Student: The target is an N-acetylmuramoyl-L-alanine amidase from unclassified Oceanospirillaceae, possibly just one domain of it.

Target sequence: MGVLMRKVFLWLLLQSLVIESVNAKTSTESKSRNVAVDSIVLHSIGGPYCKNAAVKYSAANGDGDRWIAFFARHRVLGIHYVVDRFGRVYAGISENKIANHTLGWNPFSIGIELVNNGDGVELYPKVQTDALIELTKGIMSRHRAISKHNIVRHSDVDHSEFSCGGVSYKRKTDPGQLFDFEYFLDKI

Starting binder, a 65-residue miniprotein: MDEQDLMFLERLLDYFYNLGEGDPAAAEFMEEIEDNGYSPEEQYDKMIKFLKDNGYPLSILESLI

Backbone model:
Amino acid sequence: MGVLMRKVFLWLLLQSLVIESVNAKTSTESKSRNVAVDSIVLHSIGGPYCKNAAVKYSAANGDGDRWIAFFARHRVLGIHYVVDRFGRVYAGISENKIANHTLGWNPFSIGIELVNNGDGVELYPKVQTDALIELTKGIMSRHRAISKHNIVRHSDVDHSEFSCGGVSYKRKTDPGQLFDFEYFLDKI
Amino acid sequence: MDEQDLMFLERLLDYFYNLGEGDPAAAEFMEEIEDNGYSPEEQYDKMIKFLKDNGYPLSILESLI
Repeated sequence: MGVLMRKVFLWLLLQSLVIESVNAKTSTESKSRNVAVDSIVLHSIGGPYCKNAAVKYSAANGDGDRWIAFFARHRVLGIHYVVDRFGRVYAGISENKIANHTLGWNPFSIGIELVNNGDGVELYPKVQTDALIELTKGIMSRHRAISKHNIVRHSDVDHSEFSCGGVSYKRKTDPGQLFDFEYFLDKI
Repeated sequence: MDEQDLMFLERLLDYFYNLGEGDPAAAEFMEEIEDNGYSPEEQYDKMIKFLKDNGYPLSILESLI
């Protein structure tokens, strides 16, 4: 057994041990649920807005450590998980607590944010999708009322609009067409 | 504020711009924001206060993220 094979084995062990579980500070206003968790809502950070009568896209600058910290310090919004471009998973609000992430869905859903510019240009890296698949399987094993039919995109359930240059647009487009939702549902 | 907070503030500013098209109090509020050189943190705090004071549910922020 050569030194090279020991170095490769040690490197694989170190990769397995780099599992970031960041306990972001939860909002002091997080409430316990009084219904079973039966749903997951998938989000992405970026998305469209209006500036100077033109549709612009909010870039998701930074990655999972920055975005979990944003949710942790926000006085109103919350999230259960952030999955970043490198497939790192950051835990936010505890699964048994309500996070404010999706109007009308919060009491019975888990919210997961994918870090992405949400601009229809930035692809979702395979490692990010793979991490989301593994995370989702774990959530479903803990919450048996969740089925594939109760896993939705934020764009599926938030129908809010904004006006830009006299034209109405959907405000929520996340996680968008570049997220292979059919593939994801097939693999969980 | 860091880049993540400033990104959210831009979405909140857009929301308020749209709100001012149908709510004269919101339009007047946005003129004050534009005219007074408030810091990003001050703008954010004033916007949250405006929503509370004028009967807007804070759950609308969930459509901004």

What is the site like?

Tutor: It combines a hydrophobic patch around target Trp67, Phe70 and Leu77, a loop around His101, and basic residues including Arg73, Arg75 and Arg171. All structures and binding effects here are predicted from computer models, not measured. Each candidate carries substitutions in the binder and is compared with the template, the best design so far.

Student: Tell me whether Met7→Val with Tyr44→Arg leaves binding better or worse.

Tutor: Far worse, by prediction, with no reliable bound structure. Met7 rests against target Ile45, Ser58 and Trp67, which valine may be too short to reach. Tyr44 hydrogen-bonds to target His74, and arginine might be repelled by the neighbouring Arg75.

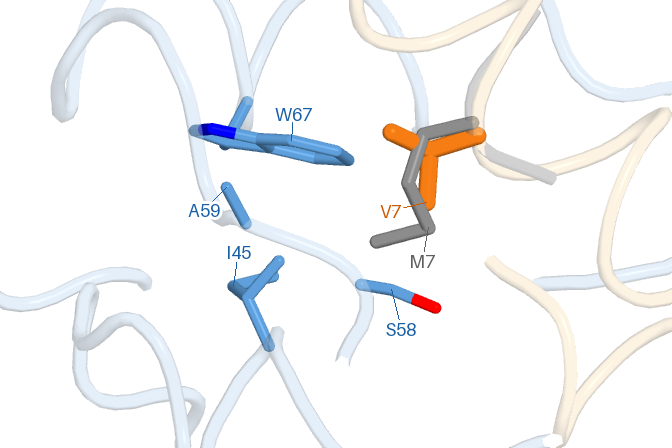
Met7→Val overlaid on the template's pose near target Ile45, Ser58 and Trp67, with the old side chain gray, the new orange and target residues blue. The close-ups each come from a single predicted structure, whose polar contacts are dashed; the description keeps to bonds found in a majority of the models.

Student: How does Glu21→Lys with Leu58→Phe compare?

Tutor: Its predicted affinity falls short. Glu21 only grazes the target, lysine makes no lasting contact, and Phe58 meets target Val76 just as leucine does. Elsewhere, binder Asp14 loses its salt bridge to target Arg171 and its hydrogen bond to target Cys50, which may explain the drop.

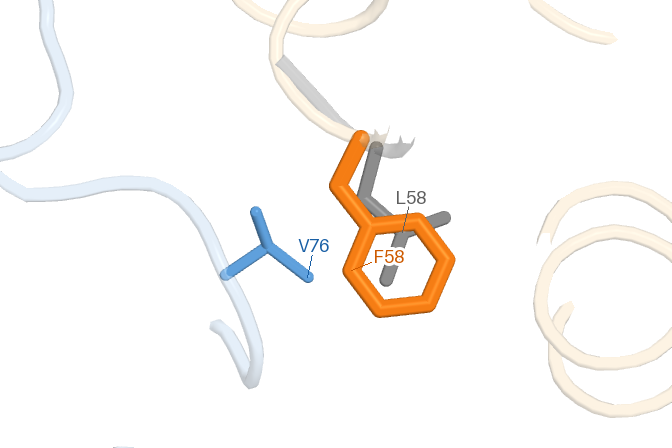
Leu58→Phe beside target Val76.

Student: Do Lys52→Glu and Glu62→Tyr make a better binder?

Tutor: Yes, the prediction improves, and this becomes the template. Tyr62 gives up glutamate's hydrogen bonds to target Leu103 and Asn106, but bonds to Asn100 and extends its packing to Leu103. A broad ring plausibly suits this loop. Glu52 makes no steady contact, though its charge may help near a basic surface.

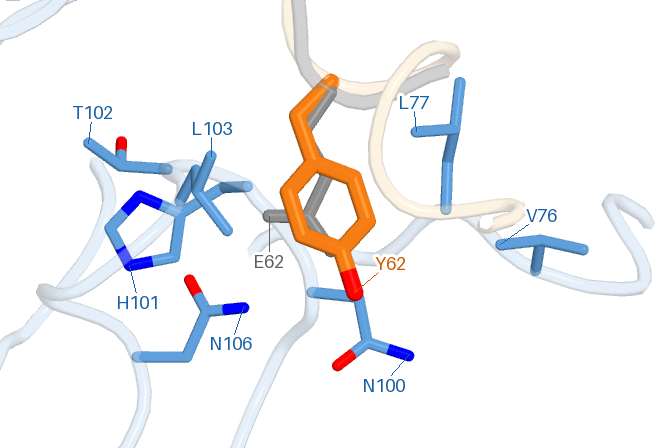
Glu62→Tyr with target Leu77, Asn100 to Leu103, and Asn106.

Student: Is Met7→Phe with Ile48→Met worth pursuing?

Tutor: Yes, it is predicted to bind better, and both carry forward. Phe7 keeps methionine's contacts and adds target Gly46, Ala59 and Ala60, apparently filling the space more fully. Met48 brushes target Arg75 and Val76, while binder Glu52 now forms a salt bridge with Arg75, so the credit may be shared.

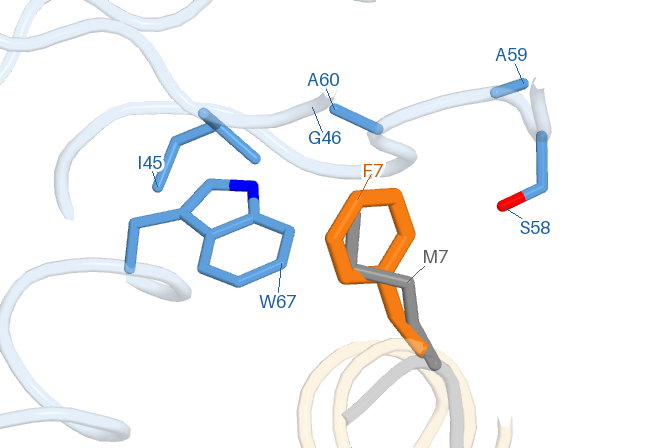
Met7→Phe among target Ile45, Gly46, Ser58, Ala59, Ala60 and Trp67.

Student: Is binding better or worse with Gln4→Phe, Glu10→Tyr, Arg11→Phe and Tyr62→Gln?

Tutor: Much worse in the model. The new rings pack against the target but sacrifice hydrogen bonds: Gln4's to target Asn61, Glu10's to target Tyr49 and Ser58, and Arg11's to target Gly47 and Ser58. That stretch seems to need polar partners. Gln62 makes new hydrogen bonds, without rescuing the combination.

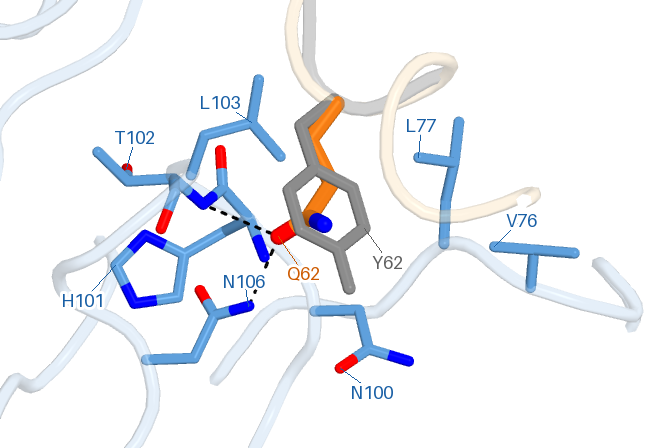
Tyr62→Gln with target Leu77, Asn100 to Leu103, and Asn106.

Student: How do Asp2→Trp, Glu3→Leu, Asn18→Ser and Leu61→Ala compare?

Tutor: They fall far below the template in predicted affinity. Trp2 packs against target Arg73, but both binder Asp2 and Asp5 lose their salt bridges to it. Ser18, apparently too short, drops asparagine's contacts with target Phe162 and Ser163. Leu3 remains peripheral, and Ala61 keeps leucine's partners.

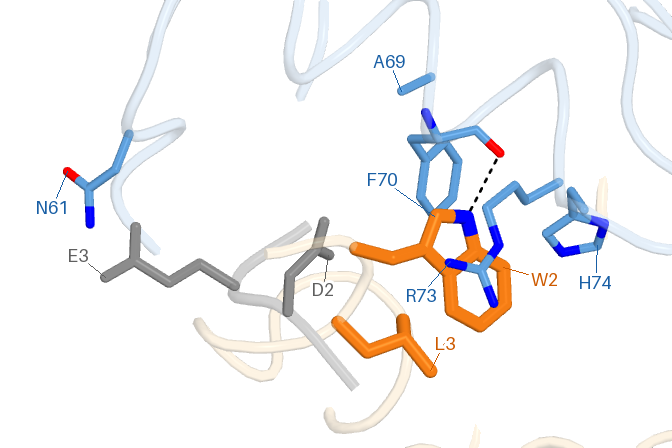
Asp2→Trp and Glu3→Leu near target Asn61, Phe70, Arg73 and His74.

Student: Do Asp14→Phe and Tyr62→Asn improve binding?

Tutor: No, it is predicted to be far weaker. Phe14 still meets target Tyr49, but cannot reproduce aspartate's salt bridge to target Arg171 or hydrogen bond to the Cys50 backbone. Asn62 hydrogen-bonds along the target loop but no longer packs against Leu77 or Leu103. Either loss could matter.

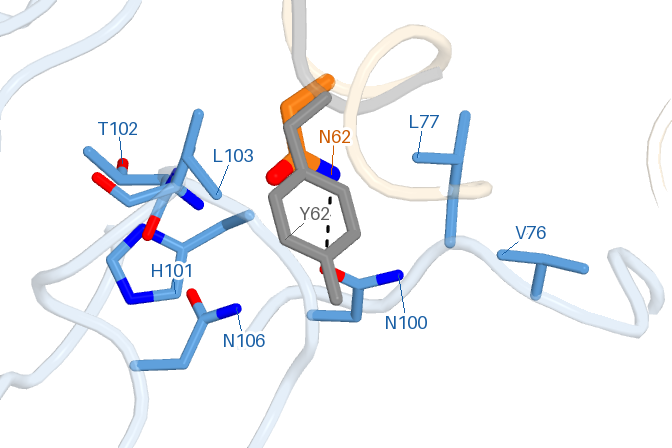
Tyr62→Asn with target Leu77, Asn100 to Leu103, and Asn106.

Student: Is Asn18→Gln with Met48→Ile worth pursuing?

Tutor: Not for binding, which is predicted to be about equal, so the template stays. Gln18 retains an amide and asparagine's contacts with target Phe162 and Ser163. Ile48 loses only glancing contacts, and binder Asp45 replaces Glu52 in pairing with target Arg75.

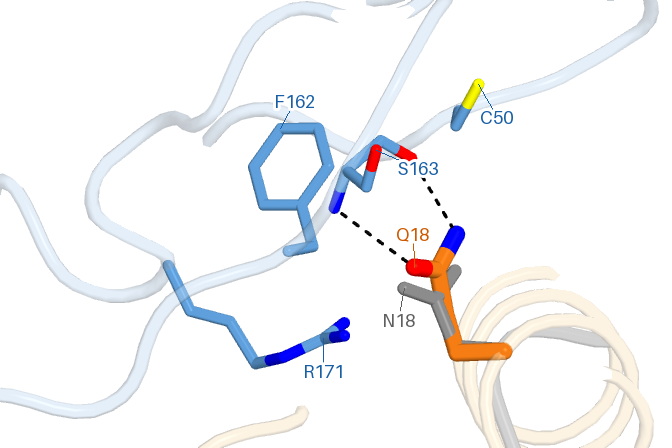
Asn18→Gln beside target Phe162 and Ser163.

Student: Tell me where Phe7→Leu, Glu21→Asp, Met48→Tyr and Tyr62→Glu leave binding.

Tutor: Considerably worse, as modelled. Of phenylalanine's partners, Leu7 keeps only target Trp67, and binder Glu10 and Arg11 lose hydrogen bonds, perhaps because the helix seats differently. Glu62 returns to its starting contacts and Asp21 has no steady partner. Tyr48's new hydrogen bond to target His74 does not compensate.

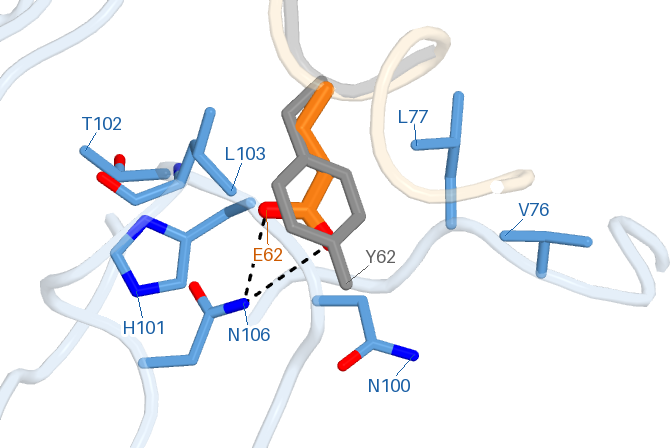
Tyr62→Glu with target Leu77, Asn100 to Leu103, and Asn106.

Student: How does the candidate with Asp2→Asn, Phe8→Arg, Glu52→Arg and Ile65→Phe compare?

Tutor: It falls far short in predicted binding and has no dependable placement. Arg8 would put charge where phenylalanine covers target Phe70 and Leu77, and Phe65 might crowd isoleucine's hydrophobic niche. The other substitutions remove the acids paired with target Arg73 and Arg75.

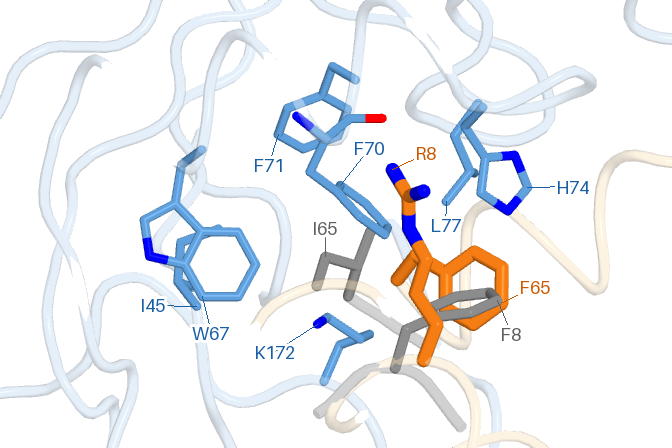
Ile65→Phe and Phe8→Arg overlaid on the template's pose near target Trp67, Phe70, Phe71 and Leu77.

Student: Do Tyr62→His and Leu64→Phe make a better binder?

Tutor: No, a worse one by prediction. The smaller His62 trades packing against target Leu103 for a backbone hydrogen bond, and loses the bond to Asn100. Phe64 lies against target Arg171 as leucine does. Reduced coverage of the loop is a possible cause.

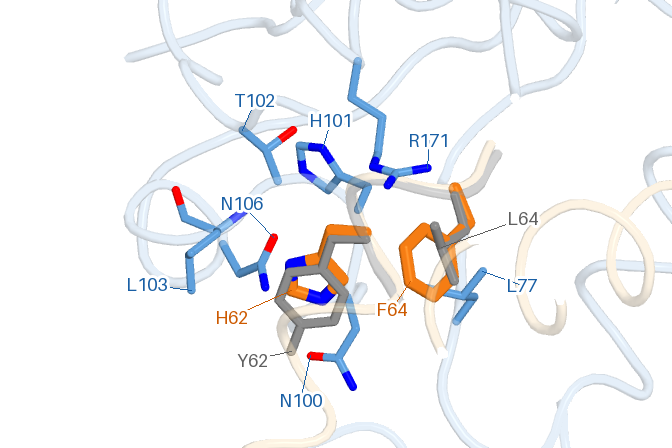
Tyr62→His and Leu64→Phe near target Asn100, His101, Leu103 and Arg171.

Student: Is Tyr44→Leu with Ile65→Tyr worth pursuing?

Tutor: No, it is expected to bind far worse. Leu44 lacks the hydroxyl that bonds to target His74. Tyr65 reaches target His101 and Glu113, but abandons target Ile45, Trp67, Phe70 and the backbone bond to Lys172. The ring may be too long for isoleucine's place.

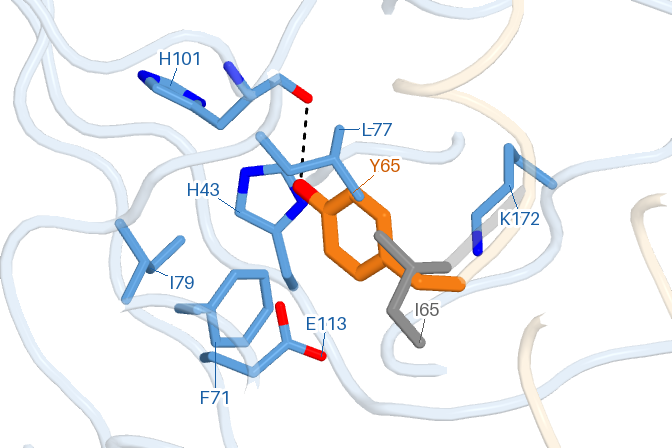
Ile65→Tyr among target Phe71, Leu77, His101, Glu113 and Lys172.

Student: Is binding better or worse with Arg11→Gln and Glu52→Lys?

Tutor: Worse, the prediction says. Arginine hydrogen-bonds to target Gly47 and Ser58 and rests on Tyr49, whereas the shorter glutamine only skims them. Lys52 also forfeits the salt bridge with target Arg75, so reach and charge may both contribute.

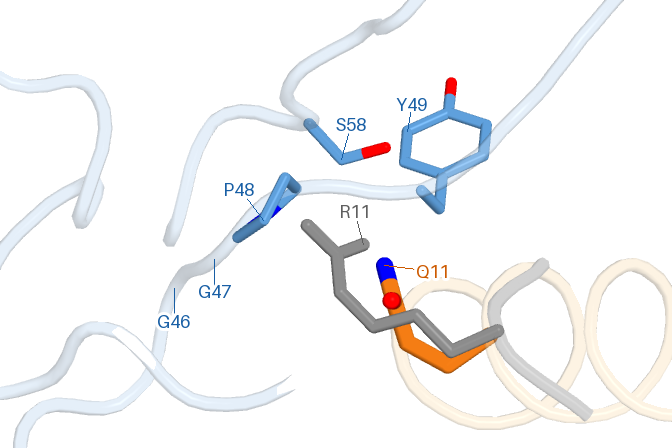
Arg11→Gln near target Gly47, Tyr49 and Ser58.

Student: How do Asp5→Tyr, Asp14→Met, Tyr62→Asn and Ile65→Glu compare?

Tutor: Predicted affinity drops sharply, and the bound arrangement is uncertain. The acids paired with target Arg73 and Arg171 are gone, as is the ring at binder position 62. Glu65 would bring a charge among hydrophobic side chains, which is probably costly.

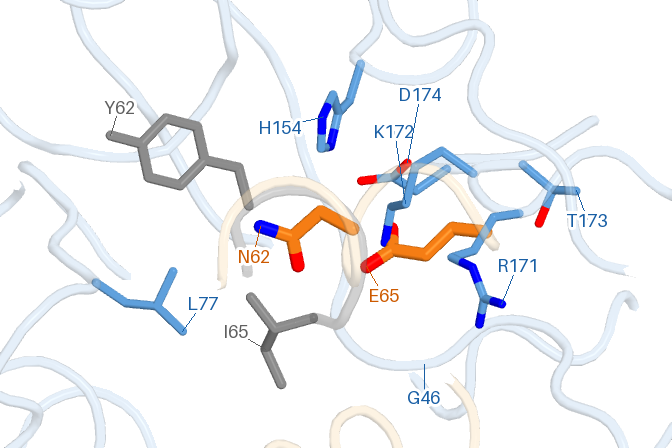
Ile65→Glu and Tyr62→Asn overlaid on the template's pose near target Leu77, His154 and Lys172.

Student: Do Leu12→Phe, Phe16→Met, Phe29→Leu and Ile60→Ala improve the binder?

Tutor: Yes, predicted binding is better, and all four enter the template. None of these positions steadily touches the target before or after, and binder Leu61 even loses contact with target Leu77. The contacts do not explain the gain, though repacking within the binder might.

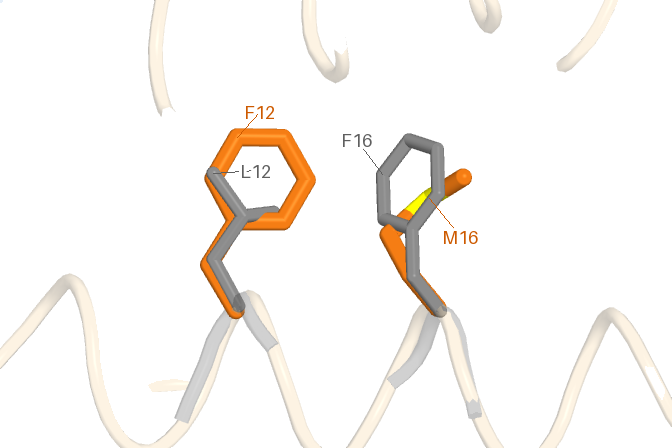
Leu12→Phe and Phe16→Met, with no target residue close enough to draw.

Student: Is Phe8→Ile with Glu52→Phe worth pursuing?

Tutor: No, modelled binding is much weaker. Ile8 keeps target Phe70 but loses His74 and Leu77, and binder Ile65 slips away from target Ile45 and Trp67. Hydrophobicity without the ring's breadth may be insufficient. Phe52 also removes the salt bridge to target Arg75.

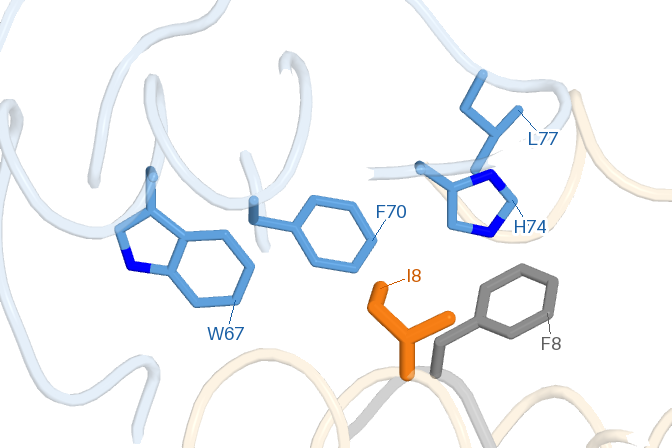
Phe8→Ile near target Trp67, Phe70, His74 and Leu77.

Student: Tell me whether Asp2→Ser, Glu3→Arg, Arg11→Ser and Asp14→Trp leave binding better or worse.

Tutor: Far worse by prediction, without a trustworthy complex. Acids that pair with target Arg73 and Arg171 are removed, Ser11 probably cannot reach arginine's partners, and Arg3 adds positive charge near a basic site.

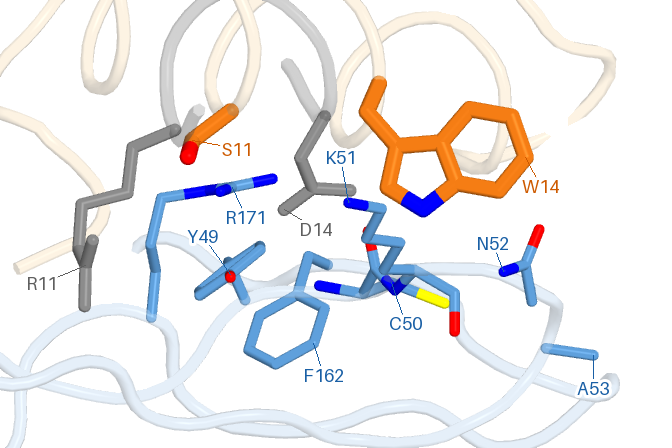
Asp14→Trp and Arg11→Ser overlaid on the template's pose near target Tyr49, Cys50 and Arg171.

Student: Which design is best overall?

Tutor: The one carrying Met7→Phe, Leu12→Phe, Phe16→Met, Phe29→Leu, Ile48→Met, Lys52→Glu, Ile60→Ala and Glu62→Tyr. It is predicted to bind far better than the start, with a confidently modelled interface.

Final sequence: MDEQDLFFLERFLDYMYNLGEGDPAAAELMEEIEDNGYSPEEQYDKMMKFLEDNGYPLSALYSLI

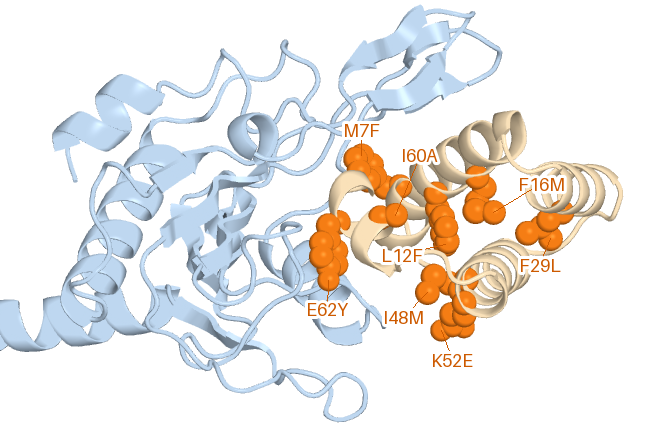
The final complex, with the target pale blue, the binder pale orange and side chains that differ from the start as orange spheres.

Student: What does this target want from a binder?

Tutor: Substitutions come in groups, so each preference is an inference. The predictions favor aromatic rings at binder positions 7 and 8 over the target's hydrophobic patch, a compact Ile65 beside them, and Tyr62 along the target's His101 loop.

Around these they favor acids at binder positions 2, 5, 14 and 52, facing target arginines, hydrogen bonds from Gln4, Glu10, Arg11 and Tyr44, and either amide at 18. They disfavor shrinking the rings, putting bulk or charge at 65, and trading salt bridges or hydrogen bonds at positions 2, 4, 10, 11 and 14 for hydrophobic packing.